Editing a minibinder against a Kordiimonas alkylhydroperoxidase family enzyme

The surface we will be looking at combined a proline-rich loop, a neighbouring stretch of helices and a second loop bearing a tryptophan. It belonged to our target, an alkylhydroperoxidase family enzyme from Kordiimonas with a CxxC motif, and it was covered by a three-helix minibinder of 65 residues.

Here is the target: MFASLVAPITPPYDADTEALLKKWMPPGAPFEPLSLFRTLAQTPDLMSAMLPLGAYFLGGQSPLTVRLREILILRTCTNSGCGYEWGIHATAFGTAANLSADDIHALHRKGADDDRWTAAEAAAIRLCDALCAGQTADEATKAEARAHFDKECLLAITVLTGWYQTVAKVANTCCDGPEAWAGGFPKAAE

And here is the starting binder: SIDPENRQYYISFYGLYVALAILNPSPELIEKVREMLSKLTPEEQKEVLELGEKIAKRIKELKGQ

The predicted pose of the binder on its target:
């Protein structure tokens, strides 16, 4: 029937479900809630447990700058094969993160192997790649990251990477394609 | 006014909705976006509109337009 393990719900929603979905979308939003949210709303206690962590990273509480946060989210989505979440962040948050379209494409295609990144940004991208490829990073990668980030940032980077791997698994397995306005990964150019 | 704890997140989505109305205007979408904006302060409206113009440009750049 559908490729999704658990397909997103569609309207109409009951009152409890609608209230839950509205916590994740800005008030007065003129579009349907994201497919990711319409998927998770089918397990409301789990979704509610996830909300504070999502808000921590995307709100004002995280020690990560908006730019570094979005670099790491986009790179984690690349490493996880998650065009769904990649497209949302590239489209909705790339401008606020001060990432040009060329930056976003270079991040996807080359990761840290490009001169545009600061030493700190390159260190974070390499740490992200190592964590996505395995369970931990080698000593050289960890030492490089420690040279640029304090403990709170290092823990936030580590948790953010795992968090967006979780998001990617839900999106890749359950969601029914990219948001219409977002698209997915760029085509192999050049 | 926008909840300060979620301000950056909400501003980004509000800017996106403005950008979508810029790129594919329809009377229905324009009216929904206008209603959305009417609930913001004048300062927030200006910020969201400026961001929406930038996001619209970014969408074209990402899609190769």
């Amino acid at each position: 029937m559908f490729a999704s393990l658990v397909a997103p719900i569609t309207p109409p929603y009951d009152a409890d479900t609608e209230a839950l979905l509205k916590k994740w979308m800005p008030p007065g939003a003129p579009f349907e809630p994201l497919s990711l949210f319409r998927t998770l709303a089918q397990t409301p206690d789990l979704m509610s447990a996830m909300l504070p962590l999502g808000a921590y990273f995307l709100g004002g509480q995280s020690p990560l700058t908006v730019r570094l946060r979005e670099i790491l989210i986009l790179r984690t989505c690349t490493n996880s094969g998650c065009g769904y979440e990649w497209g949302i962040h590239a489209t909705a948050f790339g401008t606020a993160a001060n990432l040009s379209a060329d930056d976003i494409h270079a991040l996807h295609r080359k990761g840290a192997d490009d001169d545009r990144w600061t030493a700190a940004e390159a260190a974070a991208i390499r740490l992200c790649d190592a964590l996505c490829a395995g369970q931990t990073a080698d000593e050289a990668t960890k030492a490089e990251a420690r040279a640029h980030f304090d403990k709170e940032c290092l823990l936030a980077i580590t948790v953010l990477t795992g968090w967006y791997q979780t998001v990617a698994k839900v999106a890749n397995t359950c969601c029914d394609g990219p948001e219409a306005w977002a698209g997915g990964f760029p085509k192999a150019a050049e | 006014s926008i909840d300060p704890e979620n301000r950056q997140y909400y501003i980004s989505f509000y800017g996106l909705y403005v950008a979508l109305a810029i790129l594919n205007p329809s009377p229905e979408l324009i009216e929904k976006v206008r209603e959305m904006l009417s609930k913001l302060t004048p300062e927030e409206q200006k910020e969201v509109l400026e961001l929406g113009e930038k996001i619209a440009k970014r969408i074209k750049e990402l899609k190769g337009q």

Every structure and outcome came from comparing computed models, and nothing was measured. A script made each mutant from the best design so far, which I will call the parent.

We begin in the binder's first helix. With S12F, the models suggested, the binder might well hold the target less avidly. Ser12 had rested against target Phe93, and the new ring reached Ala96 as well. However, binder Tyr9 lost its own contact with Phe93, so the added bulk may have displaced a useful neighbour. Serine stayed.

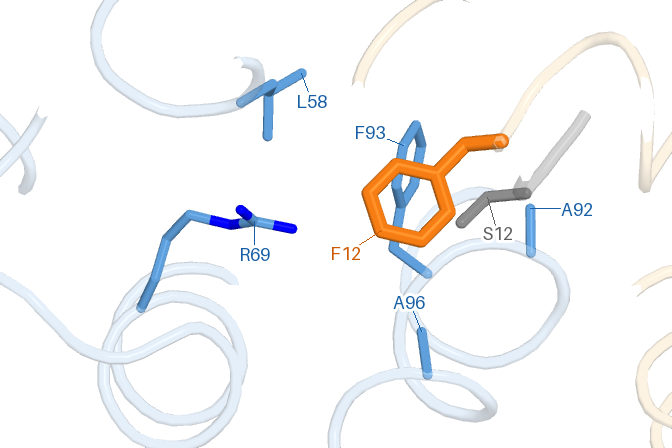
S12F near target Phe93 and Ala96, with the old side chain gray, the new one orange and target residues blue. Only one of the repeated predictions is pictured each time, with dashes for its possible hydrogen bonds; the text goes by what most predictions agree on, which may be fewer bonds.

For I55W, in the third helix, predicted affinity fell steeply. Binder Ile55 had only grazed target Thr91, Ala92 and Thr95. With tryptophan, the binder could not be placed reliably, so there were no new contacts to interpret. Perhaps the large ring had no room between the helices. The edit was dropped.

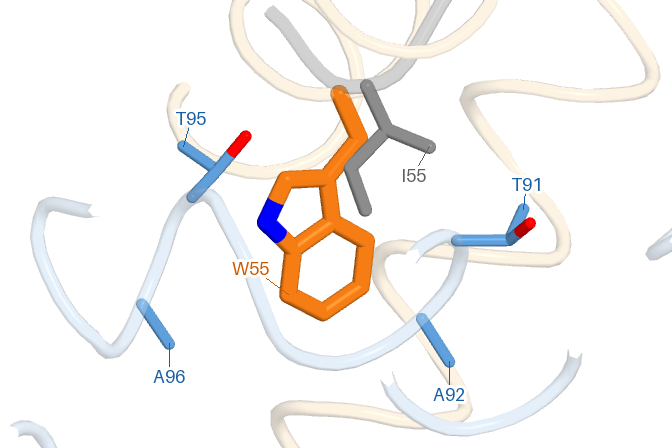
I55W beside target Thr91, Ala92, Thr95 and Ala96.

The I55T mutant was predicted to bind the target better. Where isoleucine had made glancing contact, the smaller, polar threonine formed a hydrogen bond to target Thr95. Binder Arg58 also gained a hydrogen bond to that residue. Giving Thr95 polar partners plausibly helped, and this mutant became the parent.

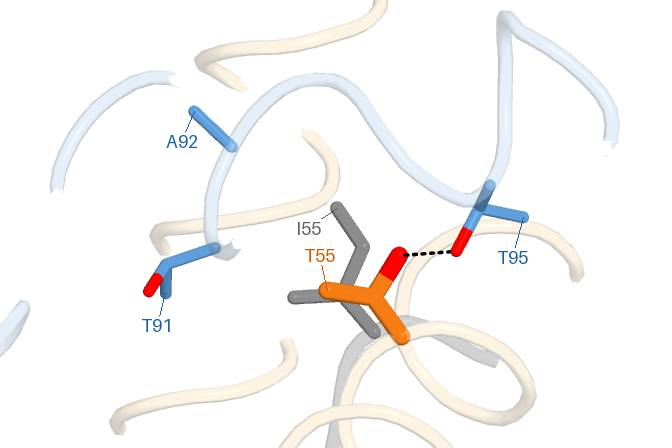
I55T with target Thr91, Ala92 and Thr95.

With L16I, back in the first helix, the binder was expected to bind less avidly. Leu16 had nestled among target Thr91, Ala92 and Trp181. Isoleucine, which branches closer to the backbone, no longer reached Thr91, and the bond from binder Thr55 to target Thr95 also disappeared. Shape seemed to matter here as well as greasiness, and leucine was kept.

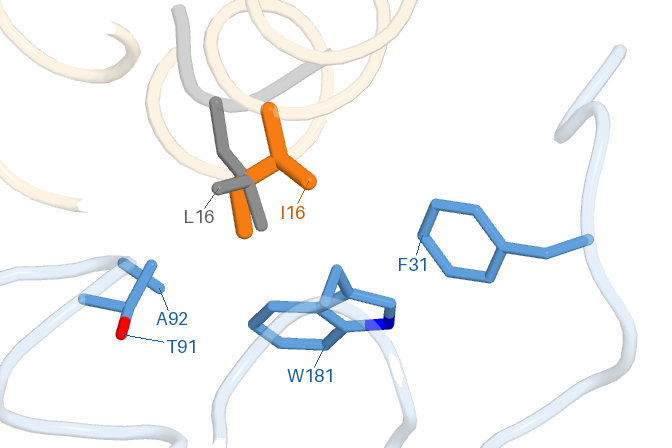
L16I among target Phe31, Thr91, Ala92 and Trp181.

For Q8F, computed affinity stayed level with the parent's. Gln8, early in the binder's first helix, had just brushed target Leu58, Val66 and Arg69. Phenylalanine lay against the target's Val66, Arg69, Phe93 and Ala96, while elsewhere binder Arg58 lost its hydrogen bond to target Thr95. The fuller packing brought no net benefit, and the edit was not adopted.

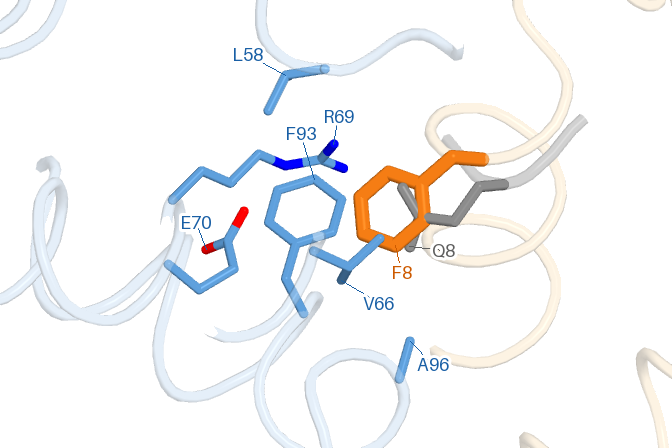
Q8F near target Val66, Arg69, Phe93 and Ala96.

The Y14F mutant was modelled as binding about as well as the parent. Binder Tyr14 had leaned on Pro26 in the target's proline-rich loop and hydrogen-bonded to the backbone of Pro27. Without its hydroxyl, the ring merely skimmed Pro27. That bond was apparently dispensable, although the parent kept its tyrosine.

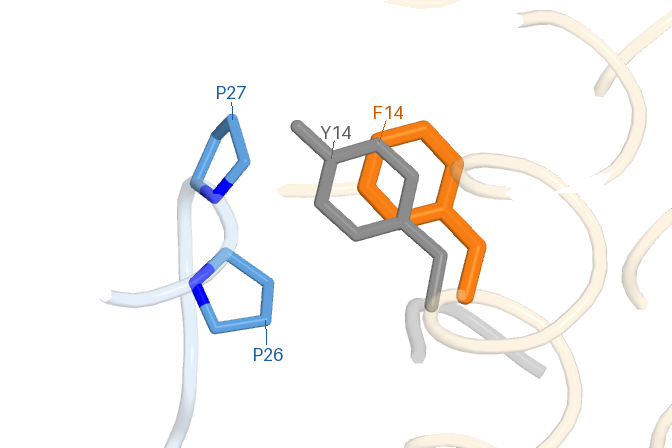
Y14F beside target Pro26 and Pro27.

With I59R, in the third helix, the binder was predicted to bind far less avidly. Ile59 had sat against target Thr91. Arginine kept that contact and added a hydrogen bond to the backbone of target Ala182, while binder Arg58 switched its backbone bonding from target Leu99 to Ala90 and Thr91. The contacts alone did not explain so large a loss; a second positive charge beside Arg58 may have been costly. Isoleucine remained.

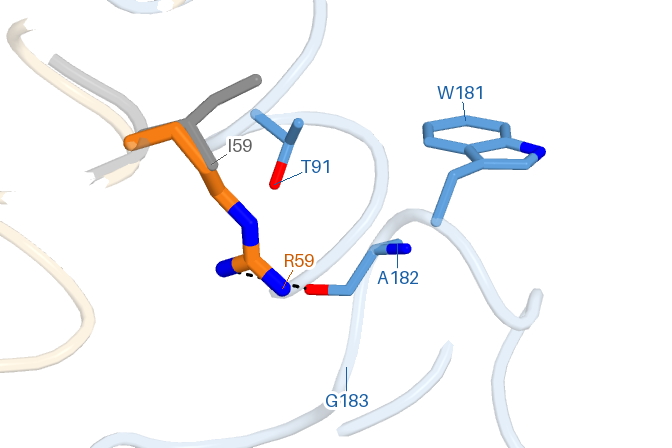
I59R with target Thr91, Trp181 and Ala182.

For Q8D, predicted affinity held steady. Aspartate retained only a faint contact with target Leu58, giving up glutamine's equally faint ones with Val66 and Arg69. Binder position 8 had now accepted both an aromatic ring and an acid, which suggested that little depended on it. The parent was unchanged.

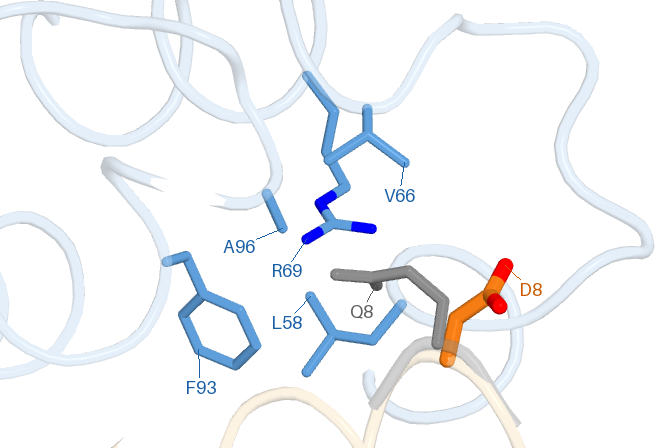
Q8D near target Leu58, Val66 and Arg69.

The K32N mutant, altered in the second helix, was expected to bind about as well as the parent. Lys32 had lain against target Pro30, whereas the shorter asparagine found no lasting partner. Other binder residues gained and lost contacts along the same loop, perhaps balancing out. Lysine was retained.

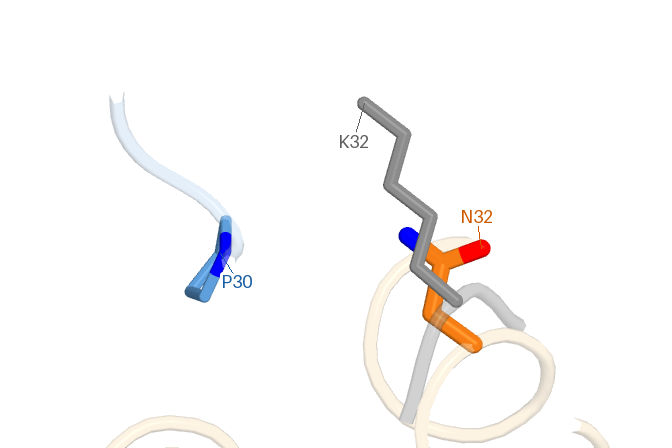
K32N beside target Pro30.

With R58Q/K63R, both in the third helix, the models suggested that the binder might well hold the target more avidly. Gln58 preserved arginine's hydrogen bonds to target Thr95 and the backbone of Leu99, and added one to the backbone of Thr95. Arg63 bonded to the backbone of target Trp181, where lysine had engaged that of Ala182. Amide and guanidinium groups both suit exposed backbone, but neither edit was tested alone, so neither can take the credit. The pair was carried forward.

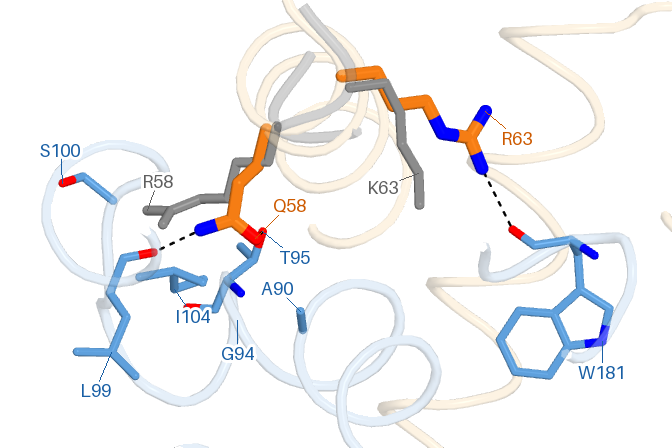
R58Q/K63R with target Gly94, Thr95, Leu99 and Trp181.

For Y10E, in the first helix, predicted affinity rose. Tyr10 had covered target Pro26 and Pro27, and glutamate touched only Pro27. Meanwhile binder Tyr14 shifted its packing from Pro26 to Pro27 and gave up its bond to the Pro27 backbone. Binder Tyr17 took up such a bond and also reached target Gly28. The gain may therefore have come from how these neighbours settled against the loop. This mutant became the parent.

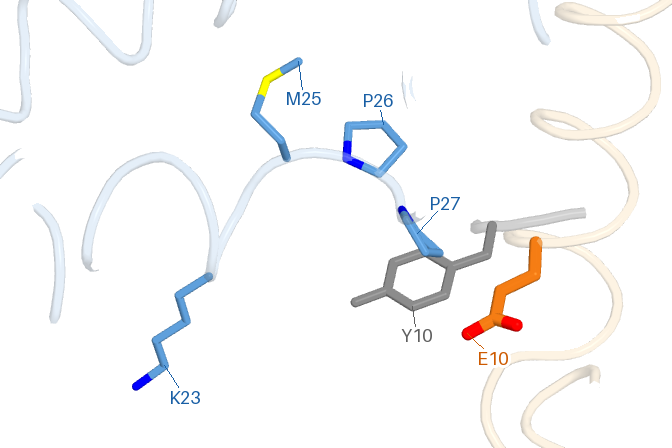
Y10E near target Lys23, Met25, Pro26 and Pro27.

The N6S/Y17A mutant was predicted to bind the target worse. Binder position 6, in a loop, only grazed target Gly59 with either side chain. Binder Tyr17 had stretched along target Gly28 through Phe31 and hydrogen-bonded to the backbones of Pro27 and Ala29; alanine kept only the contacts with Pro30 and Phe31. Losing the tyrosine seemed the likelier cause, though the edits were not separated. Both were discarded.

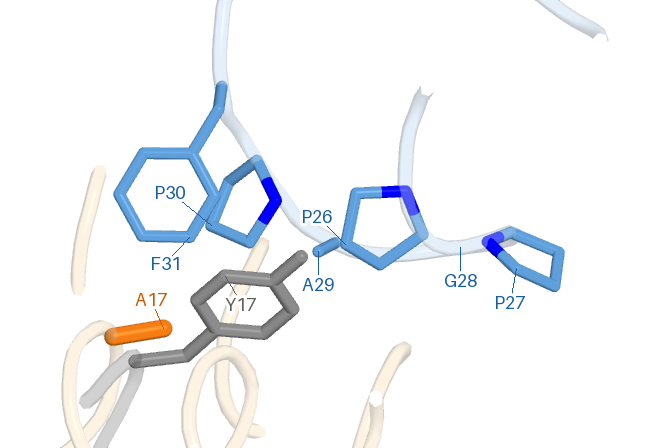
Y17A beside the target loop from Pro26 to Phe31.

With T55I, which restored the starting residue, the binder was expected to bind much as before. In this parent, Thr55 made only light contact with target Thr91 and Thr95, without its earlier hydrogen bond. Isoleucine rested against Thr95, and binder Gln58 gained a bond to that residue's backbone. Threonine's earlier advantage thus seemed to depend on the surrounding sequence. It stayed in the parent nonetheless.

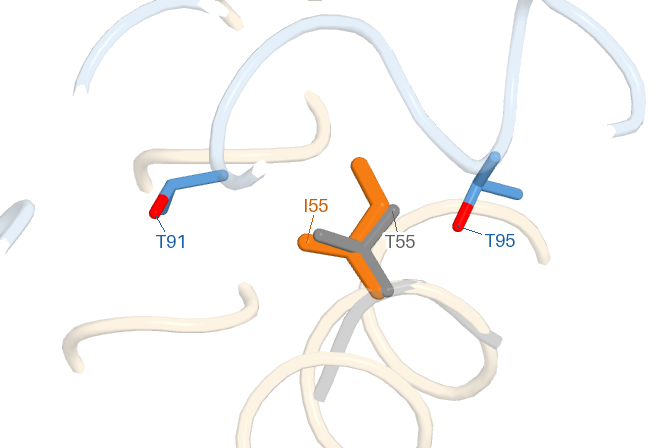
T55I with target Thr91 and Thr95.

For Q58Y, computed affinity stayed about level. Glutamine's hydrogen bonds to target Thr95 and Leu99 gave way to one with the backbone of Ala90, and the ring spread over a wider patch that included the target's Gly94, Ala101 and Ile104. But binder Leu51 lost target Thr95, and binder Leu62 lost target Ala101. The ring may simply have taken over its neighbours' work. Glutamine was kept.

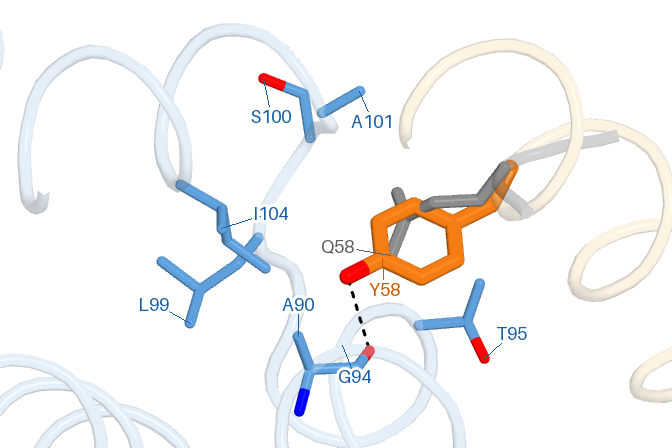
Q58Y among target Ala90, Gly94, Thr95, Leu99, Ala101 and Ile104.

The R63E mutant was modelled as binding worse. Binder Arg63 had donated a hydrogen bond to the backbone of target Trp181. Glutamate cannot do that for a carbonyl, and it made no persistent contact with the target. Binder Leu16 also lost touch with target Thr91. The missing donor offered a reasonable explanation, and arginine remained.

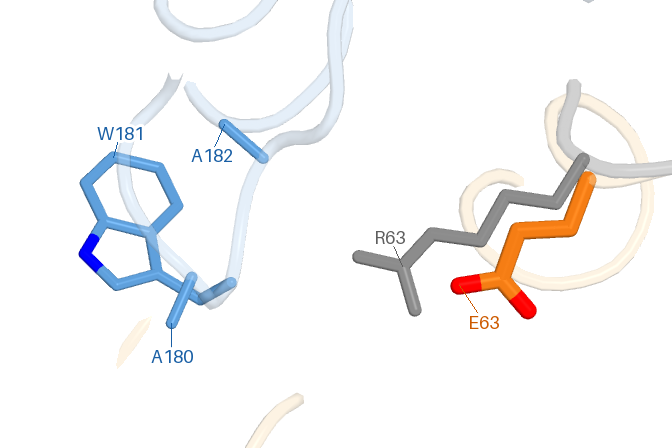
R63E near target Ala180, Trp181 and Ala182.

With L16K, the binder was predicted to bind far less avidly. Like isoleucine earlier, lysine kept target Ala92 and Trp181 but lost Thr91. It also brought a charge into a largely nonpolar spot, which could explain the heavier penalty. Further away, binder Glu10, Tyr14 and Tyr17 all lost or changed their contacts with target Pro27. The parent kept its leucine.

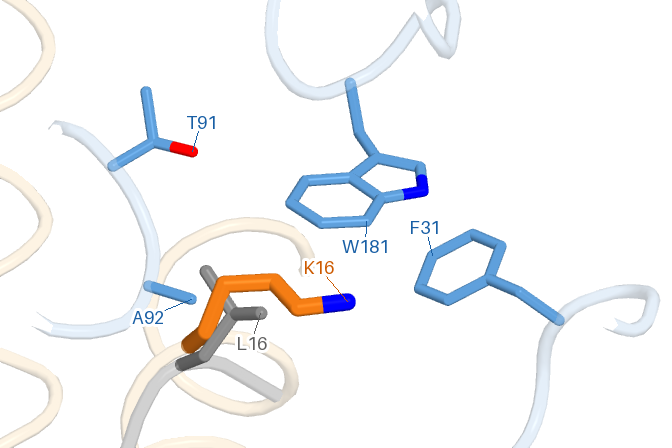
L16K among target Phe31, Thr91, Ala92 and Trp181.

For T55H, predicted affinity fell. Histidine pressed against target Thr95, which threonine had only brushed, but binder Leu51 lost its contact there and binder Gln58 lost target Ser100. Taken with the tryptophan result, this suggested that position 55 had little room for an aromatic ring. The edit was set aside.

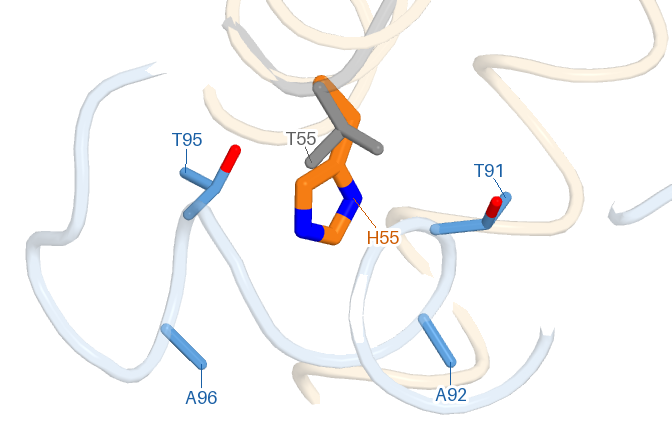
T55H beside target Thr91, Ala92, Thr95 and Ala96.

The E35A mutant was expected to bind the target about as well as the parent. Neither glutamate nor alanine at this position in the binder's second helix made any consistent contact with the target, so there was probably little to gain or lose. Glutamate stayed.

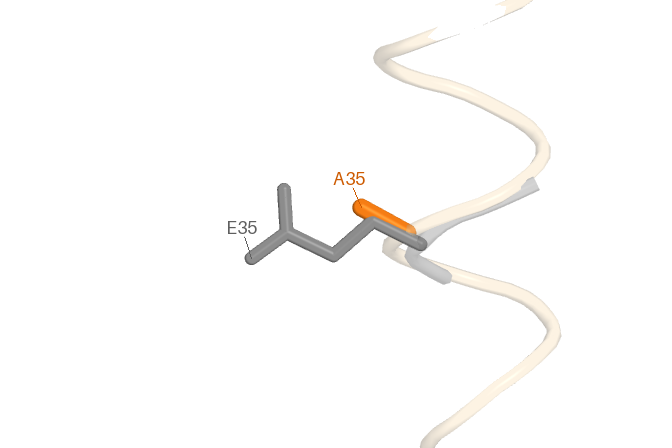
E35A, with no target residue near enough to be drawn.

The best design overall was therefore Y10E/I55T/R58Q/K63R. It was predicted to bind far better than the starting binder, and its interface was modelled with confidence.

Here is its sequence: SIDPENRQYEISFYGLYVALAILNPSPELIEKVREMLSKLTPEEQKEVLELGEKTAKQIKELRGQ

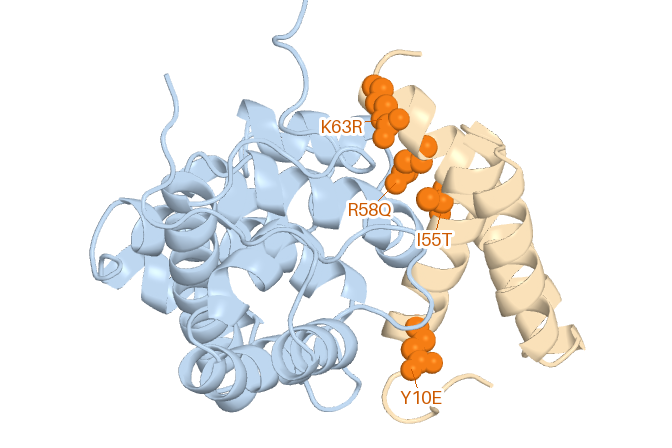
The whole final complex, with the target pale blue, the binder pale orange and the side chains that differ from the start as orange spheres.

So what did this target want from a binder? On the binder's first helix, the predictions favored leucine at position 16, against target Thr91, Ala92 and Trp181, and a small residue at position 12, beside target Phe93. Along the proline-rich loop, they favored glutamate over tyrosine at binder position 10 and probably a tyrosine at 17, offering both a ring and a hydroxyl. Binder Tyr9, Phe13, Leu20 and Leu62 supplied further nonpolar contacts, although none was edited.

On the third helix, the predictions favored a compact threonine or isoleucine at binder position 55 and isoleucine at 59, facing target Thr95 and Thr91. They also favored hydrogen bond donors that could reach the target's backbone: glutamine, or about equally tyrosine, at binder position 58, and arginine at 63.

The choices they disfavored in the binder were aromatic rings at 12 and 55, isoleucine at 16, a positive charge at 16 or 59, and an acid at 63. The edits tried at 8, 14, 32 and 35 made little predicted difference, and extra contacts alone were no guarantee of a better design.